The target is a SUKH-3 domain containing protein from Micromonosporaceae. Its site spans helices, strands and loops, mixing acidic side chains with aromatic rings and exposed backbone.

Target sequence: MRGDERDLPARAAQELKAAGWSPRRRTDVSEWESALAPEGFTMHPAARAFLTEFGGLAVPVSGPGRDYARIGVRLDPTLCLGQKTWFDSLDASTAGQLYPVGEEYDGHASLAIDAAGTVHMLFNDQIKRVGPGATGLARLLEGEDAPDEP

Starting 94-residue minibinder: SRREREEFMRELIENDRQQVKNQLETLERRGPEQQKIVLDIFIGKVERWIAFYKRKLREGRFSEEVNEEIRESIEFLEENLEEYKELLEEAERQ

Computed backbone of the complex, before any changes:
């Protein structure tokens, strides 16, 4: 059995379930795709897969995390409307094609997923790799740093 | 530690000022129809930032120097929020 998304840490899975997630969750992404396309965002397969499962969730966790205070999220790509140019200025260190997936709960950092399916946090004109798909989301919810940073 | 919390708070304040600069540059490049779309989003963000900073003041975990920086940021954001609301009304009239 291989599935990082299916082996989520228990606490992160509980927080996601409390927010409305289930392993079989599938949401319609077409309104987000339509809303972001005029700005020049193209919903690539990794973004589509991530948003189909997790899009629309709001997870307001807080308190101590594994490496830092836990960060809640709002997984609504339209919260990043107006940011295309800023995203483009930061995507050189990624697999490219950053697609918005939301923001941390209070709105100070934007969340994006690149063409390879890695979640990134955009903050203070910097970009930080978080991790692949559901694993990256779980790290945010647990306050956990990404391993083996280059 | 108190030093680490205060350094992070100052990073948030600087980040928000940079984001306001980016928001204003975005608005300058857009016509009224596109401005209406992004202004709704920008207003929501600024409102959440203000609420966050007010909550941090109530928690009482910072020096008076940092509290003053937080209050200054709230004032800056509240003025900016009023400007965004006026721009949205103007864009809606177009």
């Amino acid at each position: 059995m291989r599935g990082d998304e299916r082996d989520l840490p228990a606490r992160a899975a509980q927080e996601l379930k409390a927010a409305g997630w289930s392993p079989r969750r599938r949401t319609d992404v077409s309104e987000w795709e339509s809303a972001l396309a005029p700005e020049g965002f193209t919903m690539h397969p990794a973004a589509r897969a991530f948003l189909t499962e997790f899009g629309g969730l709001a997870v307001p966790v807080s308190g101590p995390g594994r490496d830092y205070a836990r960060i809640g999220v709002r997984l609504d790509p339209t919260l990043c409307l107006g940011q295309k140019t800023w995203f483009d200025s930061l995507d050189a260190s990624t697999a490219g094609q950053l697609y918005p997936v939301g923001e941390e709960y209070d709105g100070h950092a934007s969340l994006a997923i690149d063409a390879a399916g890695t979640v990134h946090m955009l903050f203070n004109d910097q970009i930080k790799r978080v991790g692949p798909g559901a694993t990256g989301l779980a790290r945010l919810l647990e306050g956990e740093d990404a391993p083996d940073e280059p | 530690s108190r030093r680490e919390r205060e350094e992070f708070m100052r990073e948030l304040i600087e980040n928000d000022r940079q984001q306001v600069k980016n928001q204003l540059e975005t608005l300058e490049r857009r016509g009224p129809e596109q401005q209406k779309i992004v202004l709704d989003i920008f207003i929501g963000k600024v409102e959440r930032w203000i609420a966050f900073y007010k909550r941090k003041l109530r928690e009482g975990r910072f020096s008076e120097e940092v509290n003053e920086e937080i209050r200054e940021s709230i004032e800056f954001l509240e003025e900016n929020l009023e400007e965004y609301k006026e721009l949205l009304e103007e864009a809606e009239r177009q």

All structures and binding outcomes here are computed predictions, not measurements. Swaps are made in the binder's current lead, initially the starting sequence, and the partners they touch belong to the target.

## Design 1

Q: Binder Asn15 hydrogen-bonds to the backbone of target His108 and Asn124 and rests against Phe123, Phe42 touches Gly82, and Gln94 has no steady partner. In what direction, if any, would N15Q, F42Y and Q94R move binding?

A: Sharply downward, by prediction. Gln15 keeps the hydrogen bonds but leaves Phe123, Tyr42 bonds to the Leu81 backbone, and Arg94 stays free. The longer amide or added hydroxyl may fit poorly.

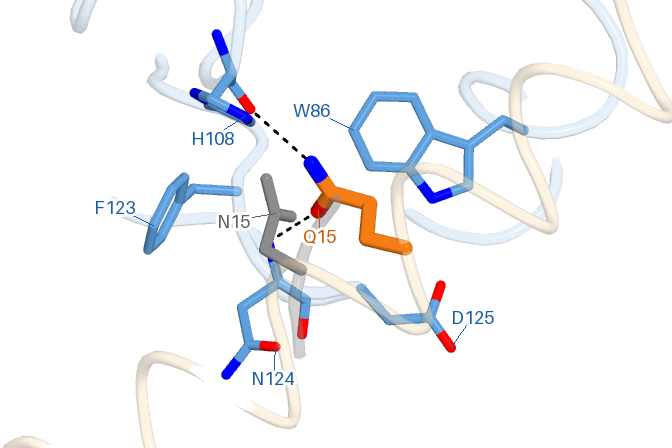
N15Q, with the old side chain gray, the new one orange, and target residues including His108, Phe123 and Asn124 blue. Here and below, any dashes link polar atoms that lie close in one sampled model; the discussion ignores those that don't recur across predictions.

## Design 2

Q: Binder Glu14 grazes target Asn124, Val38 grazes Glu39, Leu81 and Gly82, and Phe52 lies against Asp106 and His108. How do E14W, V38Q and F52W affect the thermodynamic favourability of binding?

A: It is predicted to go down. Trp14 meets Asn124 and Asp125, and Gln38 meets Gly82, but Trp52 only skims its partners. Packing lost elsewhere, at target Trp86, Leu81 and Gly82, may contribute.

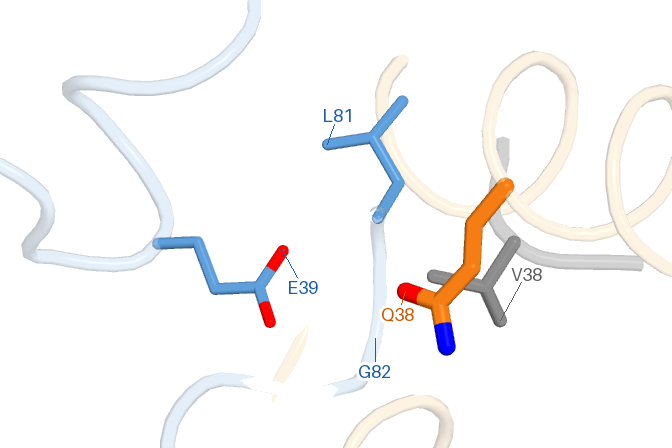
V38Q beside target Glu39, Leu81 and Gly82.

## Design 3

Q: Binder Val38, in helix 2, only brushes the target around Leu81. Can V38L be regarded as beneficial for engagement?

A: No, it is modelled as detrimental. Leu38 reaches Leu81, but binder Phe42 loses Gly82, suggesting that extra bulk disturbs neighbouring packing.

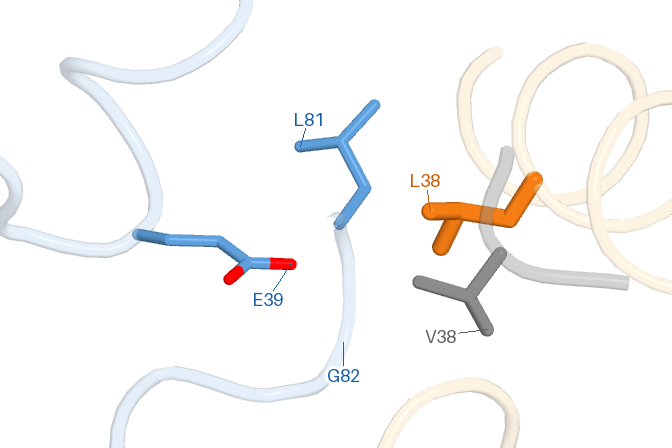
V38L beside target Glu39, Leu81 and Gly82.

## Design 4

Q: Binder Gln19, in helix 1, hydrogen-bonds to target Gln83 and touches Trp86. Would you keep the Q19S variant or drop it?

A: Either way; predicted binding hardly shifts, and the current lead stays. The short Ser19 loses both contacts, so they appear dispensable.

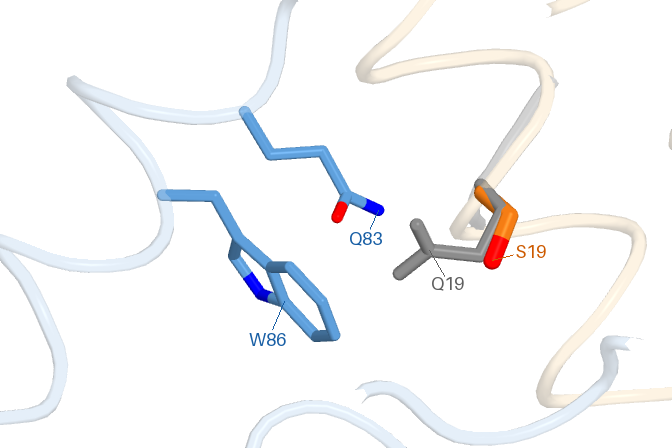
Q19S with target Gln83 and Trp86.

## Design 5

Q: Binder Glu11 touches target Phe123, Lys45 hydrogen-bonds to the Leu79 backbone and salt-bridges Glu103, and Tyr53 grazes His108. Which way, if any, would E11D, K45R and Y53T move binding?

A: Far downward, in the model. Asp11 and Thr53 keep similar contacts, while Arg45 bonds to the Leu79 and Leu81 backbone but loses Glu103. That missing charge pair is a plausible cause, though not isolated here.

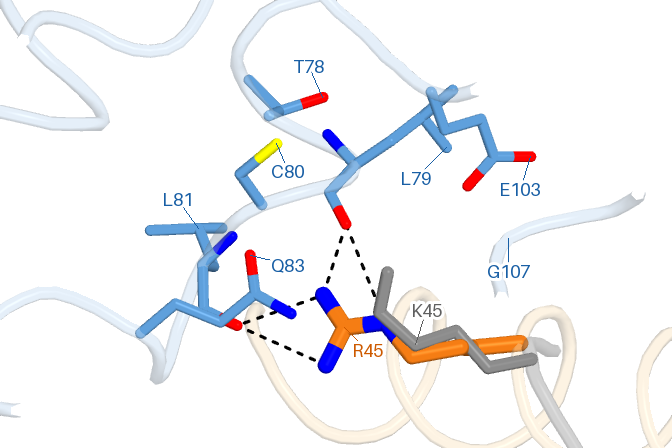
K45R among target Leu79, Leu81 and Glu103.

## Design 6

Q: Binder Asn22, in helix 1, lightly touches target Trp86 and Asp125. How does N22I affect the favourability of binding?

A: It is computed to go up, and this becomes the current lead. Ile22 settles against Trp86, whose aromatic ring probably suits a hydrocarbon better than a polar amide.

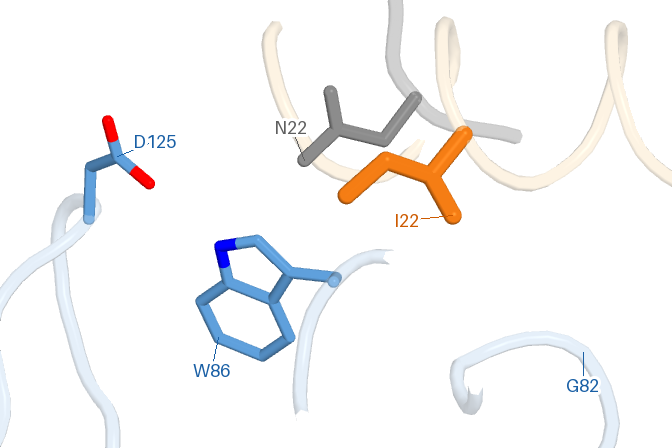
N22I near target Gly82, Trp86 and Asp125.

## Design 7

Q: Binder Arg55, in helix 2, salt-bridges target Asp106. Is R55I beneficial for engagement?

A: No, it is predicted to be inconsequential and is not carried forward. Ile55 has no steady partner. The bridge may add little because water competes for both charges.

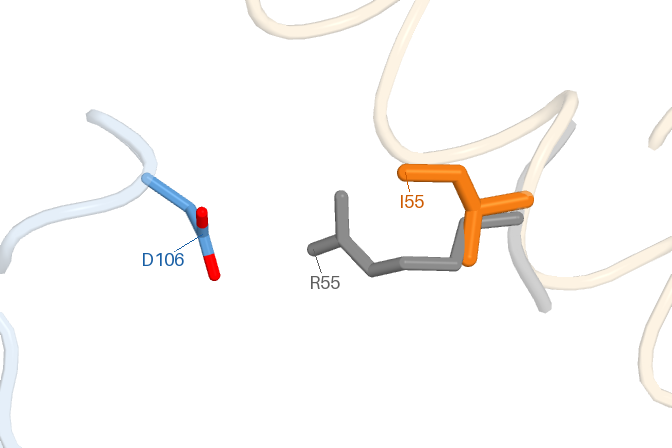
R55I with target Asp106.

## Design 8

Q: Binder Leu12 rests against target His108 and Phe123, Gln18 against Asp125, and Phe52 against Asp106 and His108. Would you keep or drop a variant with L12V, Q18N and F52W?

A: Keep it; predicted binding improves, and all three join N22I in the current lead. Val12 retains both partners, Asn18 hydrogen-bonds to Asp125, and Trp52 keeps the packing while hydrogen-bonding to Asp106. Donors facing these acids may explain the gain, but no swap earns sole credit, and F52W also appears in the setback of design 2.

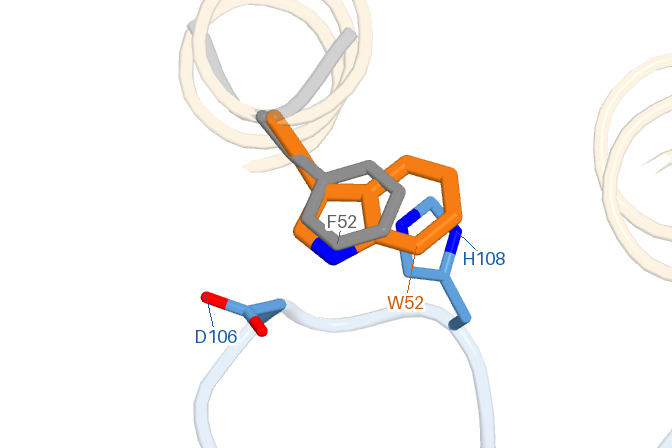
F52W beside target Asp106 and His108.

## Design 9

Q: Binder Glu14, in helix 1, just brushes target Asn124. In what direction, if any, would E14D move binding?

A: In neither; modelled binding stays about level, and the current lead stands. The shorter Asp14 makes no lasting contact, consistent with a peripheral position.

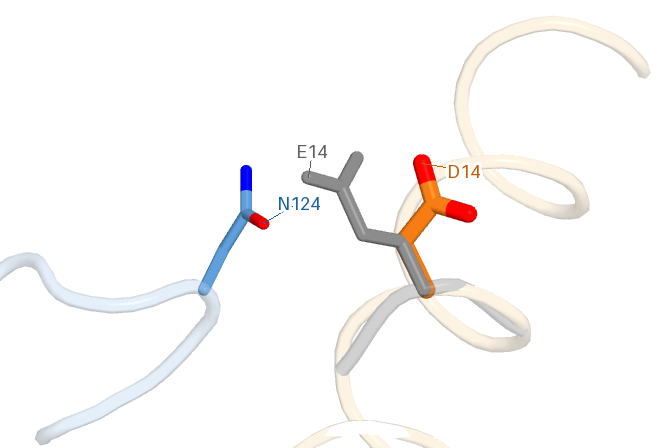
E14D with target Asn124.

## Design 10

Q: Binder Phe8, Glu11 and Val12 all meet target Phe123, and Val12 also meets His108. How is the favourability of binding affected by F8R, E11D and V12I?

A: It is essentially unaffected in the prediction, so none is adopted. Arg8 only grazes Phe123, while Asp11 and Ile12 preserve their contacts, which seems to suffice.

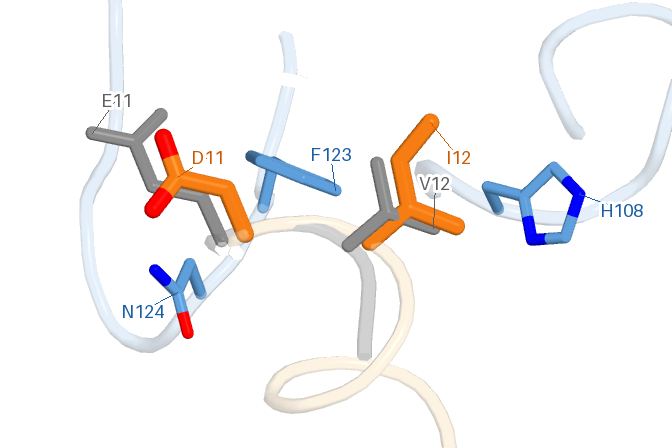
V12I and E11D near target His108, Phe123 and Asn124.

## Design 11

Q: Binder Lys45, in helix 2, links the target's Leu79 backbone and Glu103. Can K45M be considered beneficial?

A: No, it is predicted to be highly detrimental. Met45 merely skims Leu79 and Gln83, and binder Asn18 loses its bond to Asp125. Methionine has similar length but no charged amino group, so that group probably matters most.

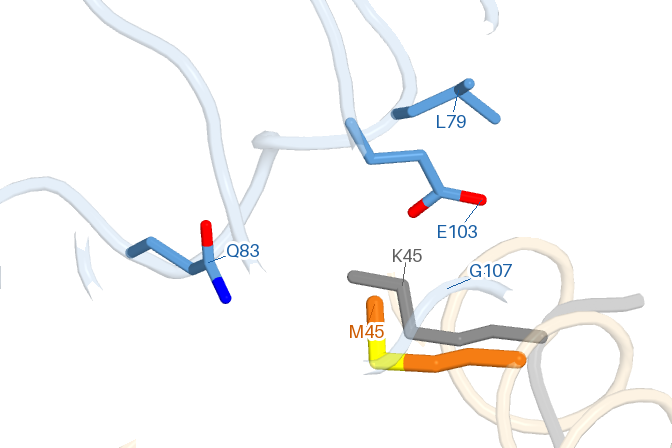
K45M among target Leu79, Gln83, Glu103 and Gly107.

## Design 12

Q: Binder Phe42 now grazes target Leu81, Lys45 holds Leu79 and Glu103, and Trp49 bonds to the Gly107 backbone while covering Gly107 and His108. Would you keep or drop F42L, K45R and W49M together?

A: Drop them; computed binding suffers. Leu42 has no steady partner, Arg45 keeps Glu103 but trades Leu79 for Gly107, and Met49 retains only His108. Binder Asn18 and Trp52 also lose their hydrogen bonds, so the cost may be spread across several positions.

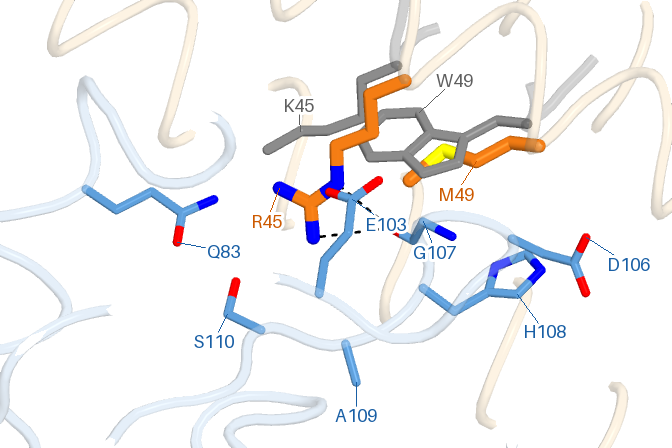
K45R and W49M near target Glu103, Gly107 and His108.

## Design 13

Q: Binder Asp16 hydrogen-bonds to target His108, Arg48 pairs with Glu103 near the like-charged Arg74, and Arg55 pairs with Asp106. Where, if anywhere, would D16E, R48N and R55K move binding?

A: It is expected to stay put, so the current lead remains. Glu16 keeps its bond, Asn48 bonds to the Asp106 backbone, and Lys55 disengages. The new bond and reduced repulsion may offset the loss of salt bridges and of binder Trp49's packing.

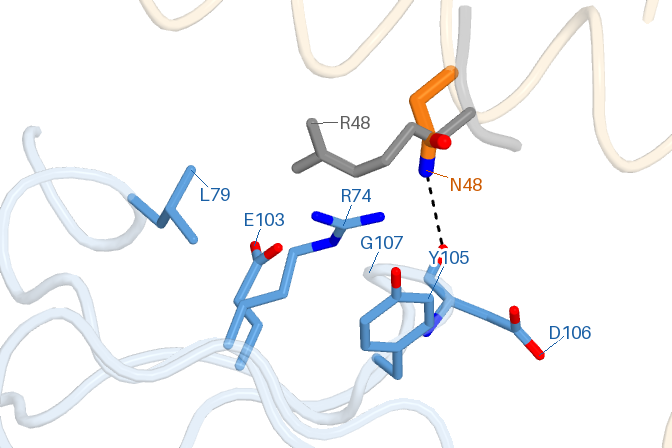
R48N among target Arg74, Glu103 and Asp106.

## Design 14

Q: Binder Arg30, in a loop, leans on target Glu39 and salt-bridges it. What does R30K do to the favourability of binding?

A: Little is predicted to change, and the swap is not adopted. Lys30 preserves the bridge, so either positive side chain appears adequate.

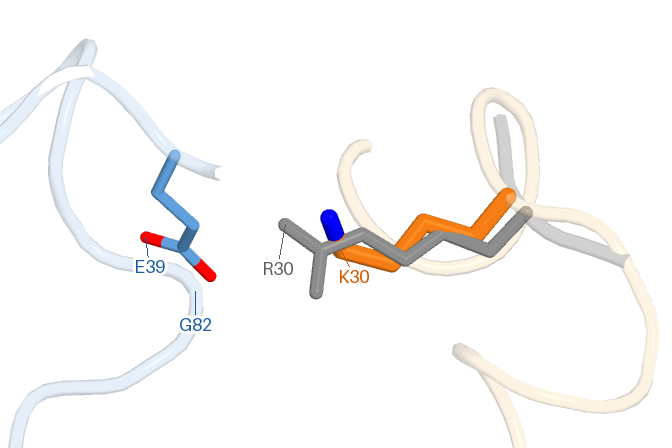
R30K near target Glu39 and Gly82.

## Design 15

Q: Binder Phe42, in helix 2, scarcely reaches target Leu81. Does F42S benefit engagement?

A: No, it is modelled as inconsequential and is left out. Ser42 has no steady partner. Binder Thr26 loses target Gly82 while binder Val38 gains it, among other shifts that may balance out.

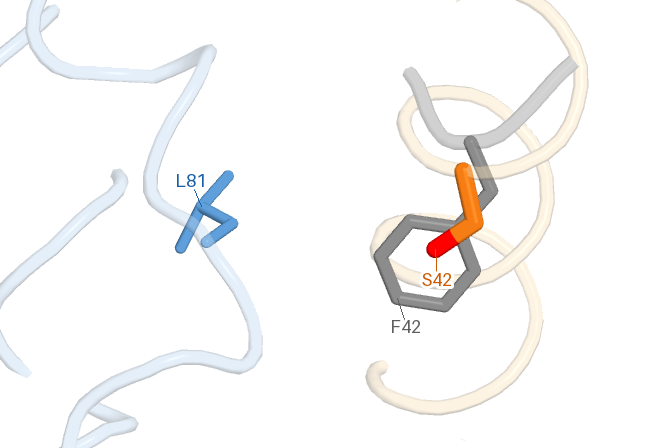
F42S with target Leu81.

## What the target wants

The best predicted binder is design 8, carrying L12V, Q18N, N22I and F52W: SRREREEFMREVIENDRNQVKIQLETLERRGPEQQKIVLDIFIGKVERWIAWYKRKLREGRFSEEVNEEIRESIEFLEENLEEYKELLEEAERQ

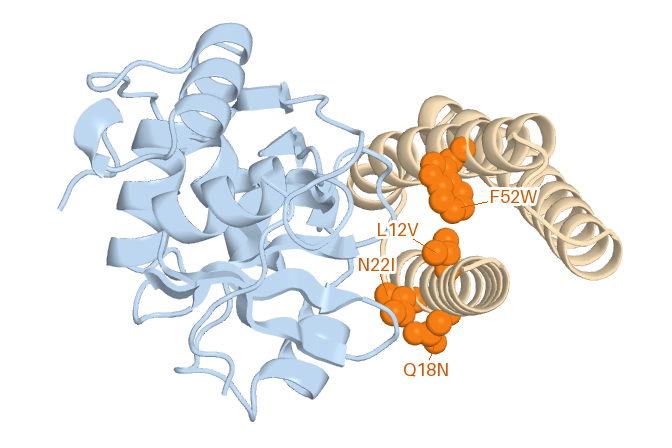
The final complex, with the target pale blue, the binder pale orange, and side chains that differ from the start as orange spheres.

On binder helix 1, the predictions favour hydrophobic Ile22 against target Trp86. They also support, through combined swaps only, Asn15 at the His108 and Asn124 backbone and Asn18 facing Asp125. An aliphatic residue at position 12 fits against His108 and Phe123.

On helix 2, they most clearly favour Lys45, which reaches both target Glu103 and the Leu79 backbone. Less certainly, they favour Trp49 and Trp52, which combine packing with hydrogen bonds along the target loop from Asp106 to His108.

The predictions argue against replacing binder Lys45 or enlarging Val38, and suggest caution with Asn15 and Trp49. Binder positions 14, 19, 30, 42 and 55 tolerate the single swaps tried, so even a visible hydrogen bond or salt bridge need not add to predicted affinity.